Mutating a minibinder against a bacterial TOBE domain-containing protein

The target is a bacterial TOBE domain-containing protein: MNTLTGIINAIDSDGSLSLVDIAVAGTHTMSALVVETPEQCPWLRQGNNVRVLFKETEVSIAKELRGQISLRNRLSATVTAVRSEGMLAEISLDFAGQQIVSIITSRSARRMELKVGDGVEWLVKANEISLSG

The starting minibinder is: SEARVAEYRRRIAELFRDARAAGLPFRDAFAMYLDLKQYLVLVADGSADPARARRVTEHSLRLLDQVPPPVRRRLKRRLRQLIRDIEND

Modelled complex:
């Protein structure tokens, strides 16, 4: 389980879903799509601290990706470890001094030639983020 | 445990699929699926509170009211059992 702490910057609600922007690791922004509204949820307020939780298996890695991609969370990091075990590879990332872990297929890790020291982007869909207030 | 979390993820996915097949609109089925998935993440992290379990249950039951009677009762029973099993783990 990846965990970051952040501060709620903005909330855009349609009455049942909320798109929440969170400042993480200083100046970086993440977005979460949650089934909670400010009316129903006291901690869902601009300026509040929250925990940002997402699974390692939901983290994608991109290397020199150009163009547009629909994943809302796209953040830069450095590869600190690559560990393959059978069909899966565990990729450790340094994101602004914090560890992020991605689990991808070993085939993808080999095809991308992921190595320690590589600059990459890590991506996670807004709907794969959970918030804890 | 990891095996139990994987089982709960399968049951959540099955509930989504069966609700869709029973005519629940995509938006409502997805909202139910998303709420259950995010609740399971919080439980696995040890961050879930009882109020969250009640909100997820009530929200999901309201959405399932749109499903026709032959299937509605069965899906609601499966939802309640899923939440109980997650809470008691």

All structures and binding outcomes here are computed, not measured.

Round 1. In the binder, Val41 packs against target Met1 and Ser130, Leu42 against target Ser130, and Arg52 pairs with target Glu36, while Arg74 has no lasting contact. What follows from mutating Val41 to Ala, Leu42 to Asn, Arg52 to Ser and Arg74 to Asp?

Result: The set is predicted to be very harmful and is discarded. The binder cannot be placed reliably, so lost packing and charge pairing are only possible causes.

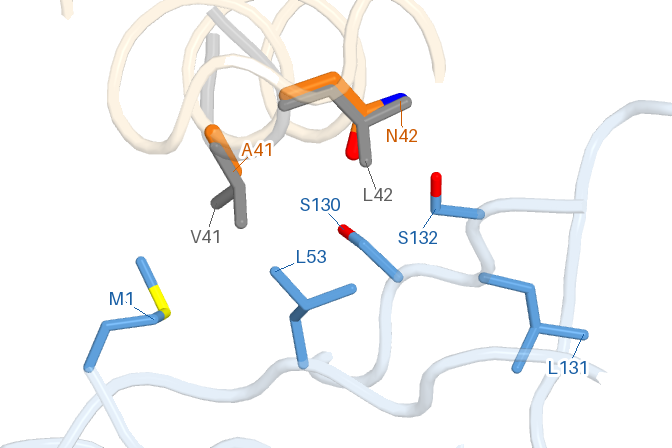
Val41 to Ala and Leu42 to Asn, overlaid on the earlier pose near target Met1 and Ser130, with old side chains gray, new ones orange and target residues blue. Each close-up shows one of several predicted models, with close polar atoms joined by dashes; the text follows the consensus of the predictions, so the two can differ.

Round 2. Binder Asp35, on helix 2, lies against target Val35. How does Asp35 to Trp fare?

Result: Predicted to be helpful, it gives the best design so far. Trp35 also rests on Val35, and binder Arg52, Arg55 and Val56 gain contacts. A hydrophobic valine probably prefers an uncharged neighbor.

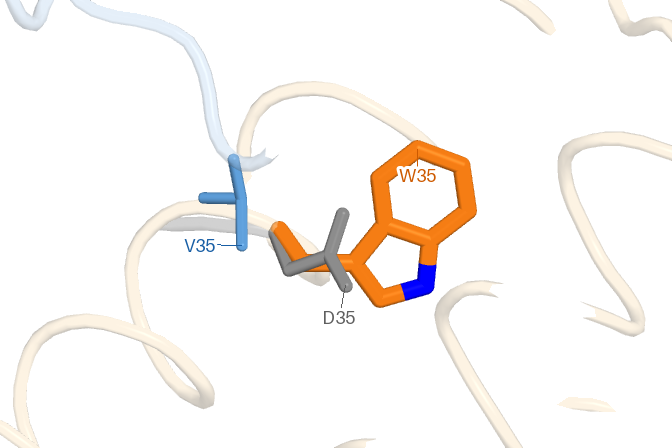
Asp35 to Trp beside target Val35.

Round 3. On helix 1, binder Arg9 sits near the like charge of target Lys55. What does Arg9 to Tyr do?

Result: The mutation is predicted to be harmless, but brings no gain and is not kept. Tyr9 hydrogen-bonds to Lys55 and binder Arg27 pairs with target Asp14. The original repulsion apparently costs little.

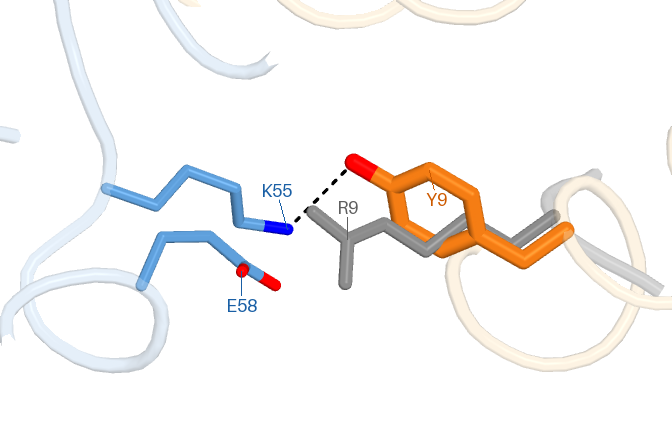
Arg9 to Tyr near target Lys55 and Glu58.

Round 4. Binder Lys37 forms a salt bridge with target Glu128, and Gln38 hydrogen-bonds to the target backbone at Leu33 and Ile129. Binder Arg52 and Arg55 both pair with target Glu36. What comes of Lys37 to Asp, Gln38 to Asn, Arg52 to Tyr and Arg55 to Thr?

Result: This combination is predicted to be severely damaging and is dropped. No dependable binding arrangement emerges. Removing positive charges that face glutamates and shortening the amide could both contribute.

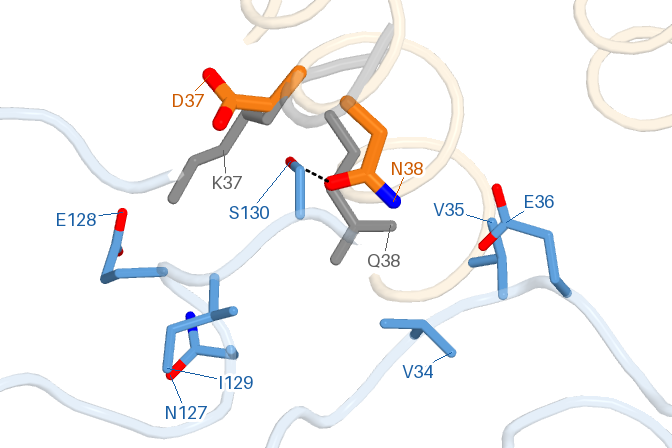
Gln38 to Asn and Lys37 to Asp, with target Val34, Glu128 and Ile129.

Round 5. Binder Phe30, on helix 2, leans on target Leu33. What is the effect of Phe30 to Met?

Result: This lone mutation is predicted to be very harmful, so Phe30 stays. Methionine finds no stable contact, binder Leu34 and Val56 leave target Val35, and binder Arg55 loses its salt bridge. The rigid ring may seat the wider interface.

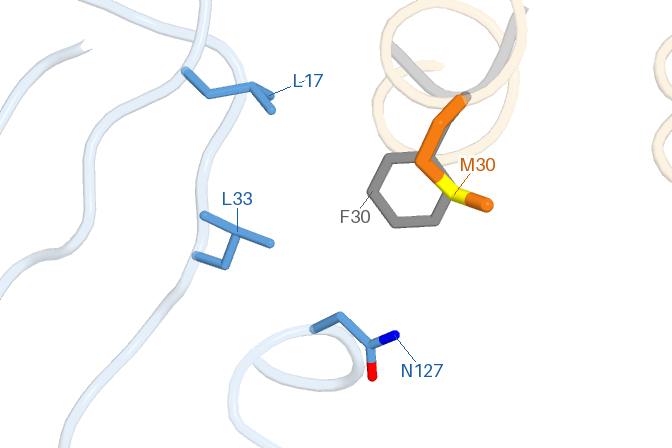
Phe30 to Met with target Leu17, Leu33 and Asn127.

Round 6. Binder Trp35 covers target Val35, while Ala44, further along helix 2, has no regular partner. How do Trp35 to Ala and Ala44 to Glu compare with the best design so far?

Result: The pair is predicted to be advantageous and is carried forward. Ala35 still meets Val35, and Glu44 forms a salt bridge with target Lys55, though some contacts elsewhere disappear. The new charge pair plausibly helps, and bulk at position 35 seems unnecessary.

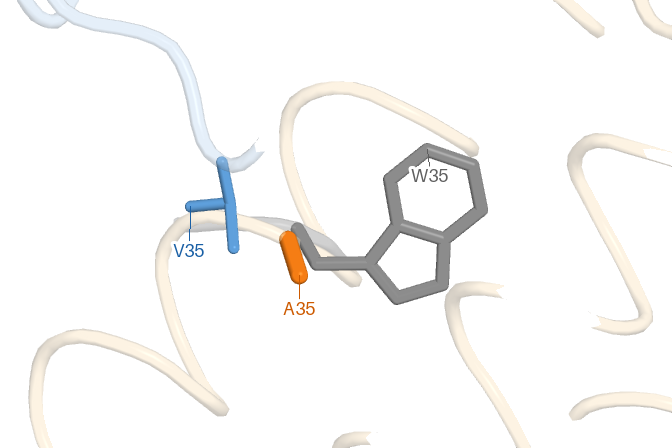
Trp35 to Ala beside target Val35.

Round 7. Binder Gln38 bonds to the backbone of target Leu33 and Ile129, and His59, on helix 3, to target Ser16. What happens with Gln38 to Tyr and His59 to Lys?

Result: The change is predicted to be highly damaging and is set aside. Lys59 reaches the target backbone at Ser16 and Val35, but Tyr38 lies against target Val34 and Ser130 without glutamine's backbone bonds. That loss may matter, as may reduced contact with target Glu36.

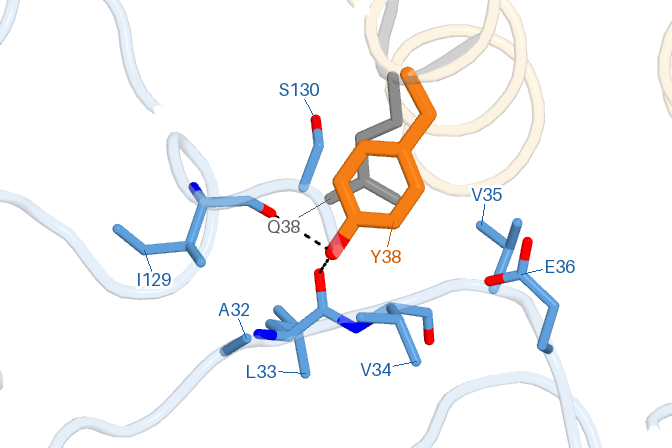
Gln38 to Tyr among target Leu33, Val34, Ile129 and Ser130.

Round 8. Binder Ala31 only grazes target Ser16 and Val35, and Lys37 pairs with target Glu128. What do Ala31 to Ile and Lys37 to Arg bring?

Result: They are predicted to be tolerated, leaving the best design so far unchanged. Ile31 reaches target Leu17, and Arg37 pairs with target Glu58 and Glu128. Contacts lost by binder Arg55 and His59 may offset these gains.

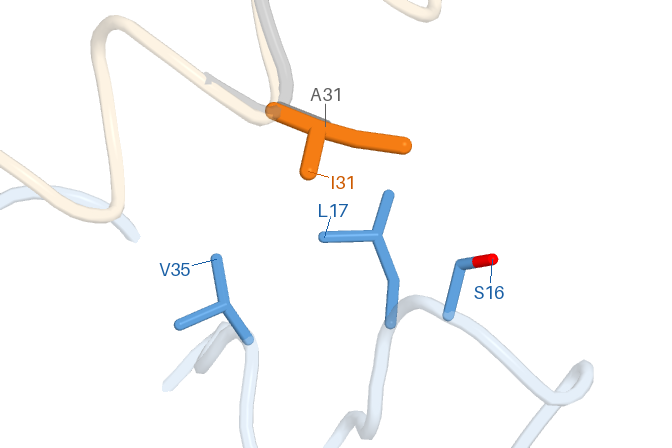
Ala31 to Ile near target Ser16, Leu17 and Val35.

Round 9. Binder Ala31 skims target Ser16 and Val35, His59 bonds to that serine, and Ala13 and Glu87 lack lasting contacts. How does the binder respond to Ala13 to Gly, Ala31 to Ile, His59 to Glu and Glu87 to Asn?

Result: Together they are predicted to be helpful, and all are kept. Ile31 nestles against target Leu17 and Val35, while Glu59 preserves the Ser16 bond. Fuller hydrophobic packing with that bond intact may explain the gain, but no mutation is isolated.

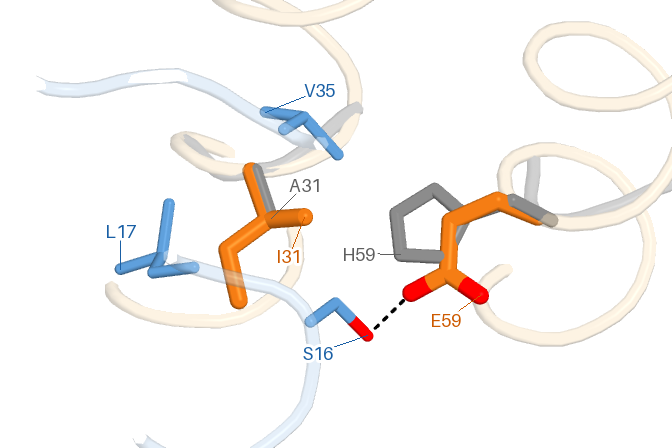
His59 to Glu and Ala31 to Ile, with target Ser16, Leu17 and Val35.

Round 10. Binder Ile31 and Glu59 hold those same contacts, while Glu58 and Leu61 on its helix 3 make no steady ones. What about Ile31 to Ala, Glu58 to Ala, Glu59 to Phe and Leu61 to Ala?

Result: The variant is not adopted, as the set is predicted to be harmful. Ala31 merely brushes target Val35, and Phe59 lies against target Ser16 and Val35 without a hydrogen bond. The ring probably cannot make up for what is lost.

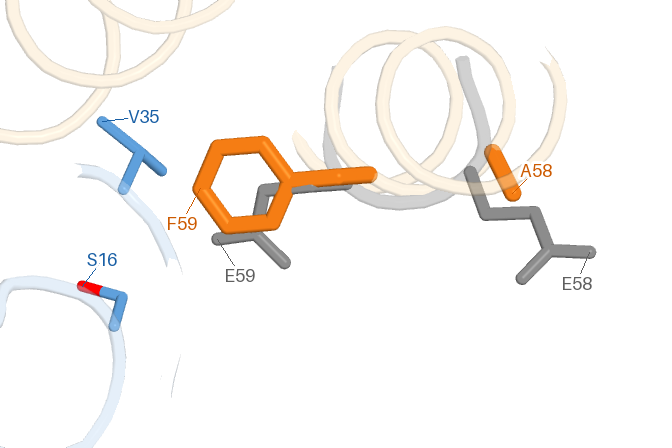
Glu59 to Phe and Glu58 to Ala, with target Ser16 and Val35.

Round 11. Binder Arg27, Glu44 and Arg52 form salt bridges with target Asp14, Lys55 and Glu36 respectively, and binder Glu59 bonds to target Ser16. What follows from Arg27 to Lys, Glu44 to Asp, Arg52 to Ala and Glu59 to Gly?

Result: These mutations are predicted to be damaging and are dropped. Asp44 retains its bridge, but Lys27 only grazes Ser16, and Ala52 and Gly59 disengage. The lost polar contacts are the likely cost.

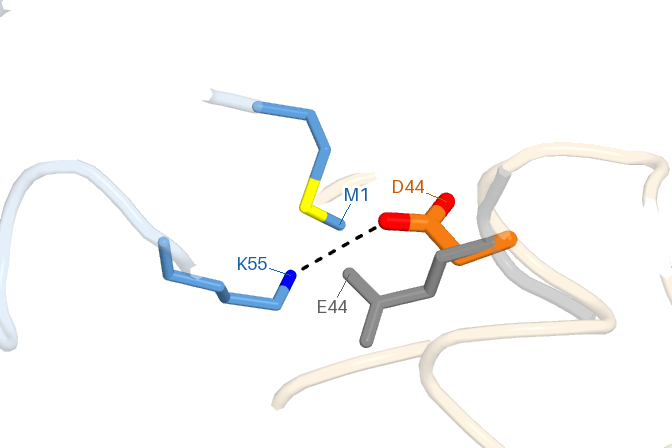
Glu44 to Asp near target Met1 and Lys55.

Round 12. Binder Thr57, on helix 3, has no persistent target contact. Does Thr57 to Arg matter?

Result: It is predicted to be harmless, with no benefit, and Thr57 stays. Arginine finds no partner either, which probably explains the indifference.

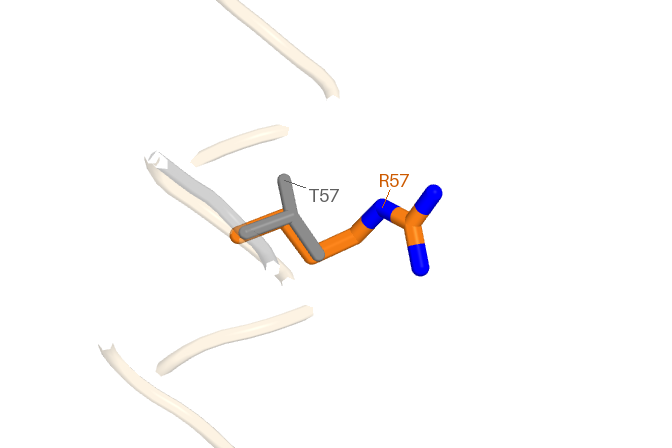
Thr57 to Arg, with no target residue near enough to draw.

Round 13. Neither Phe16 on binder helix 1 nor Leu63 on helix 3 consistently touches the target. How do Phe16 to Arg and Leu63 to Gln fare?

Result: The pair is predicted to be advantageous and joins the best design so far. Arg16 has no lasting contact and Gln63 just brushes target Ser16, so the contacts do not explain the gain.

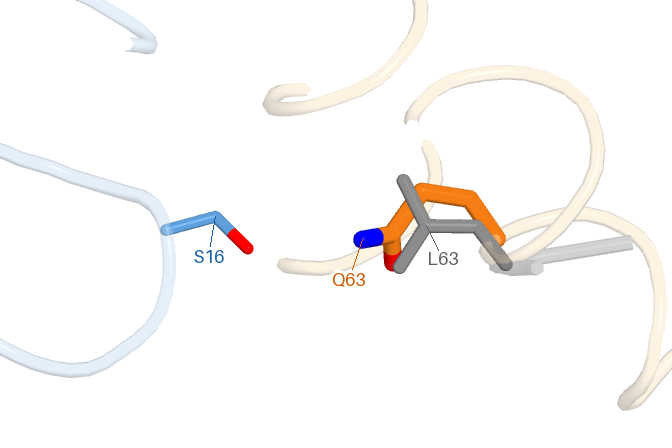
Leu63 to Gln near target Ser16.

Round 14. Binder Ile31 rests on target Leu17 and Val35, and Gln38 bonds to the target backbone at Leu33, Val35 and Ile129. What do Ile31 to Trp and Gln38 to Trp do?

Result: Predicted to be very harmful together, both are discarded. Trp31 keeps the packing and bonds to the backbone of target Ser16. Trp38 spreads across target residues including Val34 and Trp43, bonding to the Leu131 backbone instead. Broader contact apparently cannot replace glutamine's particular bonds.

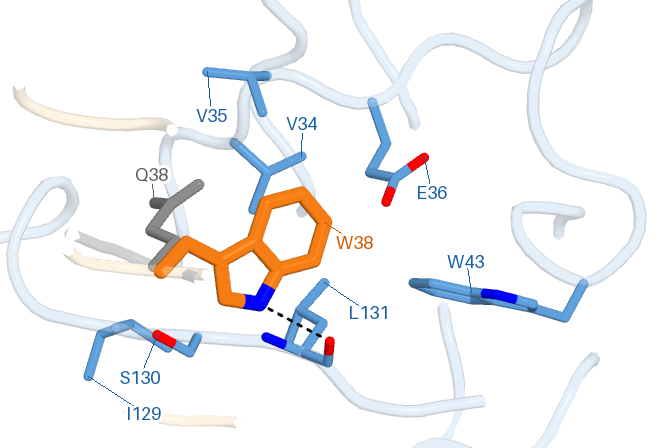
Gln38 to Trp among target Val34, Trp43 and Leu131.

Round 15. Binder Arg52 and Arg55 share target Glu36. The former also bonds to the backbone of target Leu131, and the latter leans on target Gln40. What comes of Arg52 to Tyr and Arg55 to Met?

Result: The exchange is predicted to be damaging, so the arginines remain. Tyr52 hydrogen-bonds to Glu36, while Met55 scarcely reaches the target. This glutamate probably favors positively charged partners.

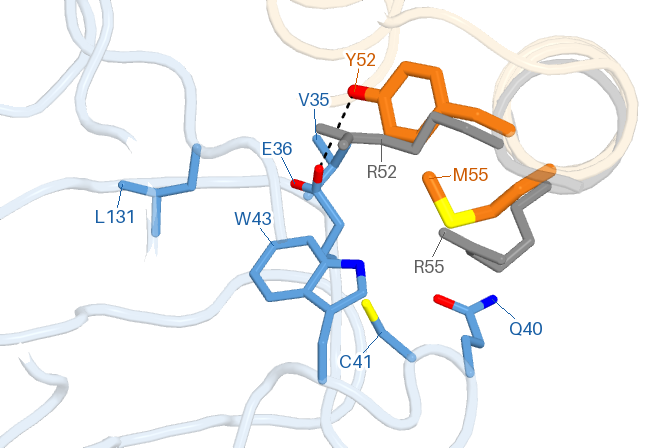
Arg52 to Tyr and Arg55 to Met, with target Glu36, Gln40 and Leu131.

Round 16. Binder Pro25, in a loop, and Asp28, on helix 2, have no regular target partners. What is the effect of Pro25 to Thr and Asp28 to Ser?

Result: The pair is predicted to be tolerated, without improvement, and is not kept. Neither new residue engages the target, presumably why little changes.

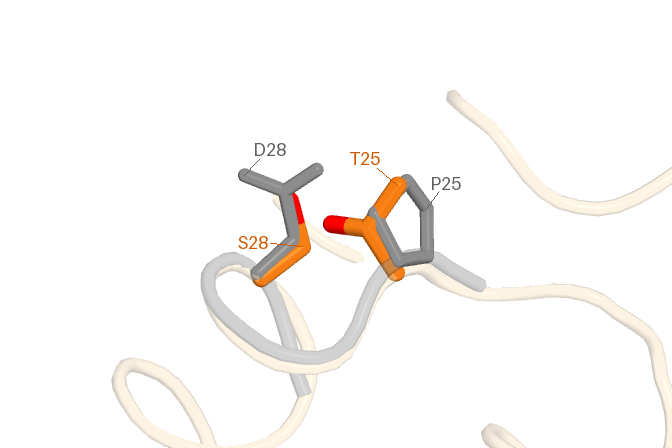
Pro25 to Thr and Asp28 to Ser, with no target residue within drawing range.

Round 17. Binder Gln38 bonds to the target backbone at Leu33, Val35 and Ile129, and Arg52 engages target Glu36 and Leu131. What happens with Gln38 to Trp and Arg52 to Asn?

Result: This pairing is predicted to be severely damaging and is rejected. Trp38 lies against target Val35 and Ser130 and bonds to Glu36, while Asn52 loses touch. Giving up both the backbone bonds and a salt bridge is the likely reason.

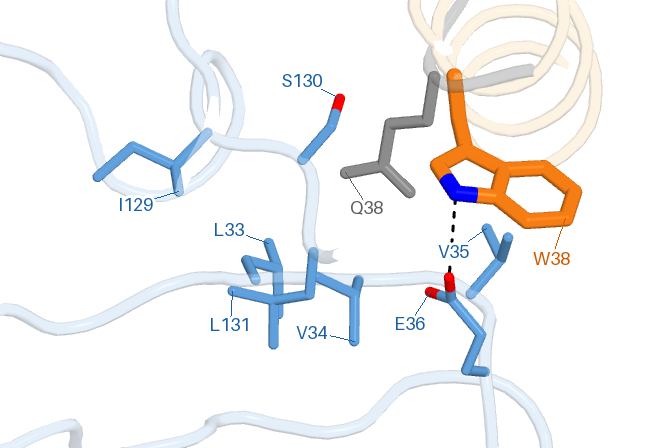
Gln38 to Trp among target Val35, Glu36 and Ser130.

The best design overall comes from round 13 and is predicted to be far better than the start. It carries Gly13, Arg16, Ile31, Ala35, Glu44, Glu59, Gln63 and Asn87: SEARVAEYRRRIGELRRDARAAGLPFRDAFIMYLALKQYLVLVEDGSADPARARRVTEESLRQLDQVPPPVRRRLKRRLRQLIRDINND

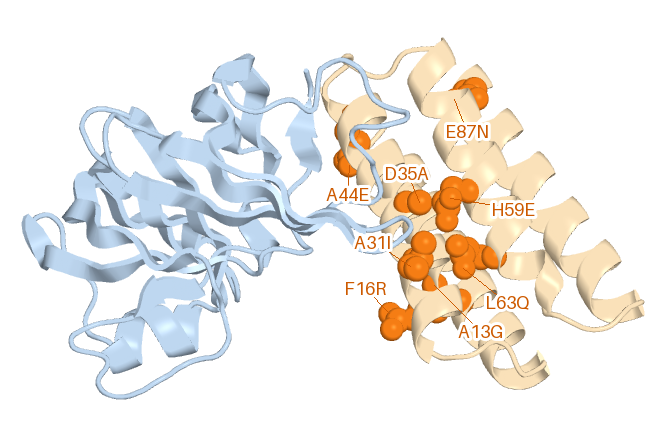
The final complex, with the target pale blue, the binder pale orange and side chains that differ from the start as orange spheres.

The predictions favor a binder whose helix 2 offers an aromatic Phe30 and nonpolar side chains at 31, 34 and 35, around target Leu17, Leu33 and Val35. Binder Val41 and Leu42 extend that packing, and Gln38 supplies an amide for the target backbone. Around this core, the favored design matches charges: binder Arg27 with target Asp14, Lys37 with Glu128, Glu44 with Lys55, Asp45 with Arg51, and Arg52 and Arg55 with Glu36. Binder position 59 appears to suit a hydrogen-bond partner for target Ser16.

The predictions argue against methionine at binder position 30 and aspartate at 35. They also disfavor replacing Gln38, even with larger rings, or removing Arg52 and Arg55, although those residues change only in combination with others.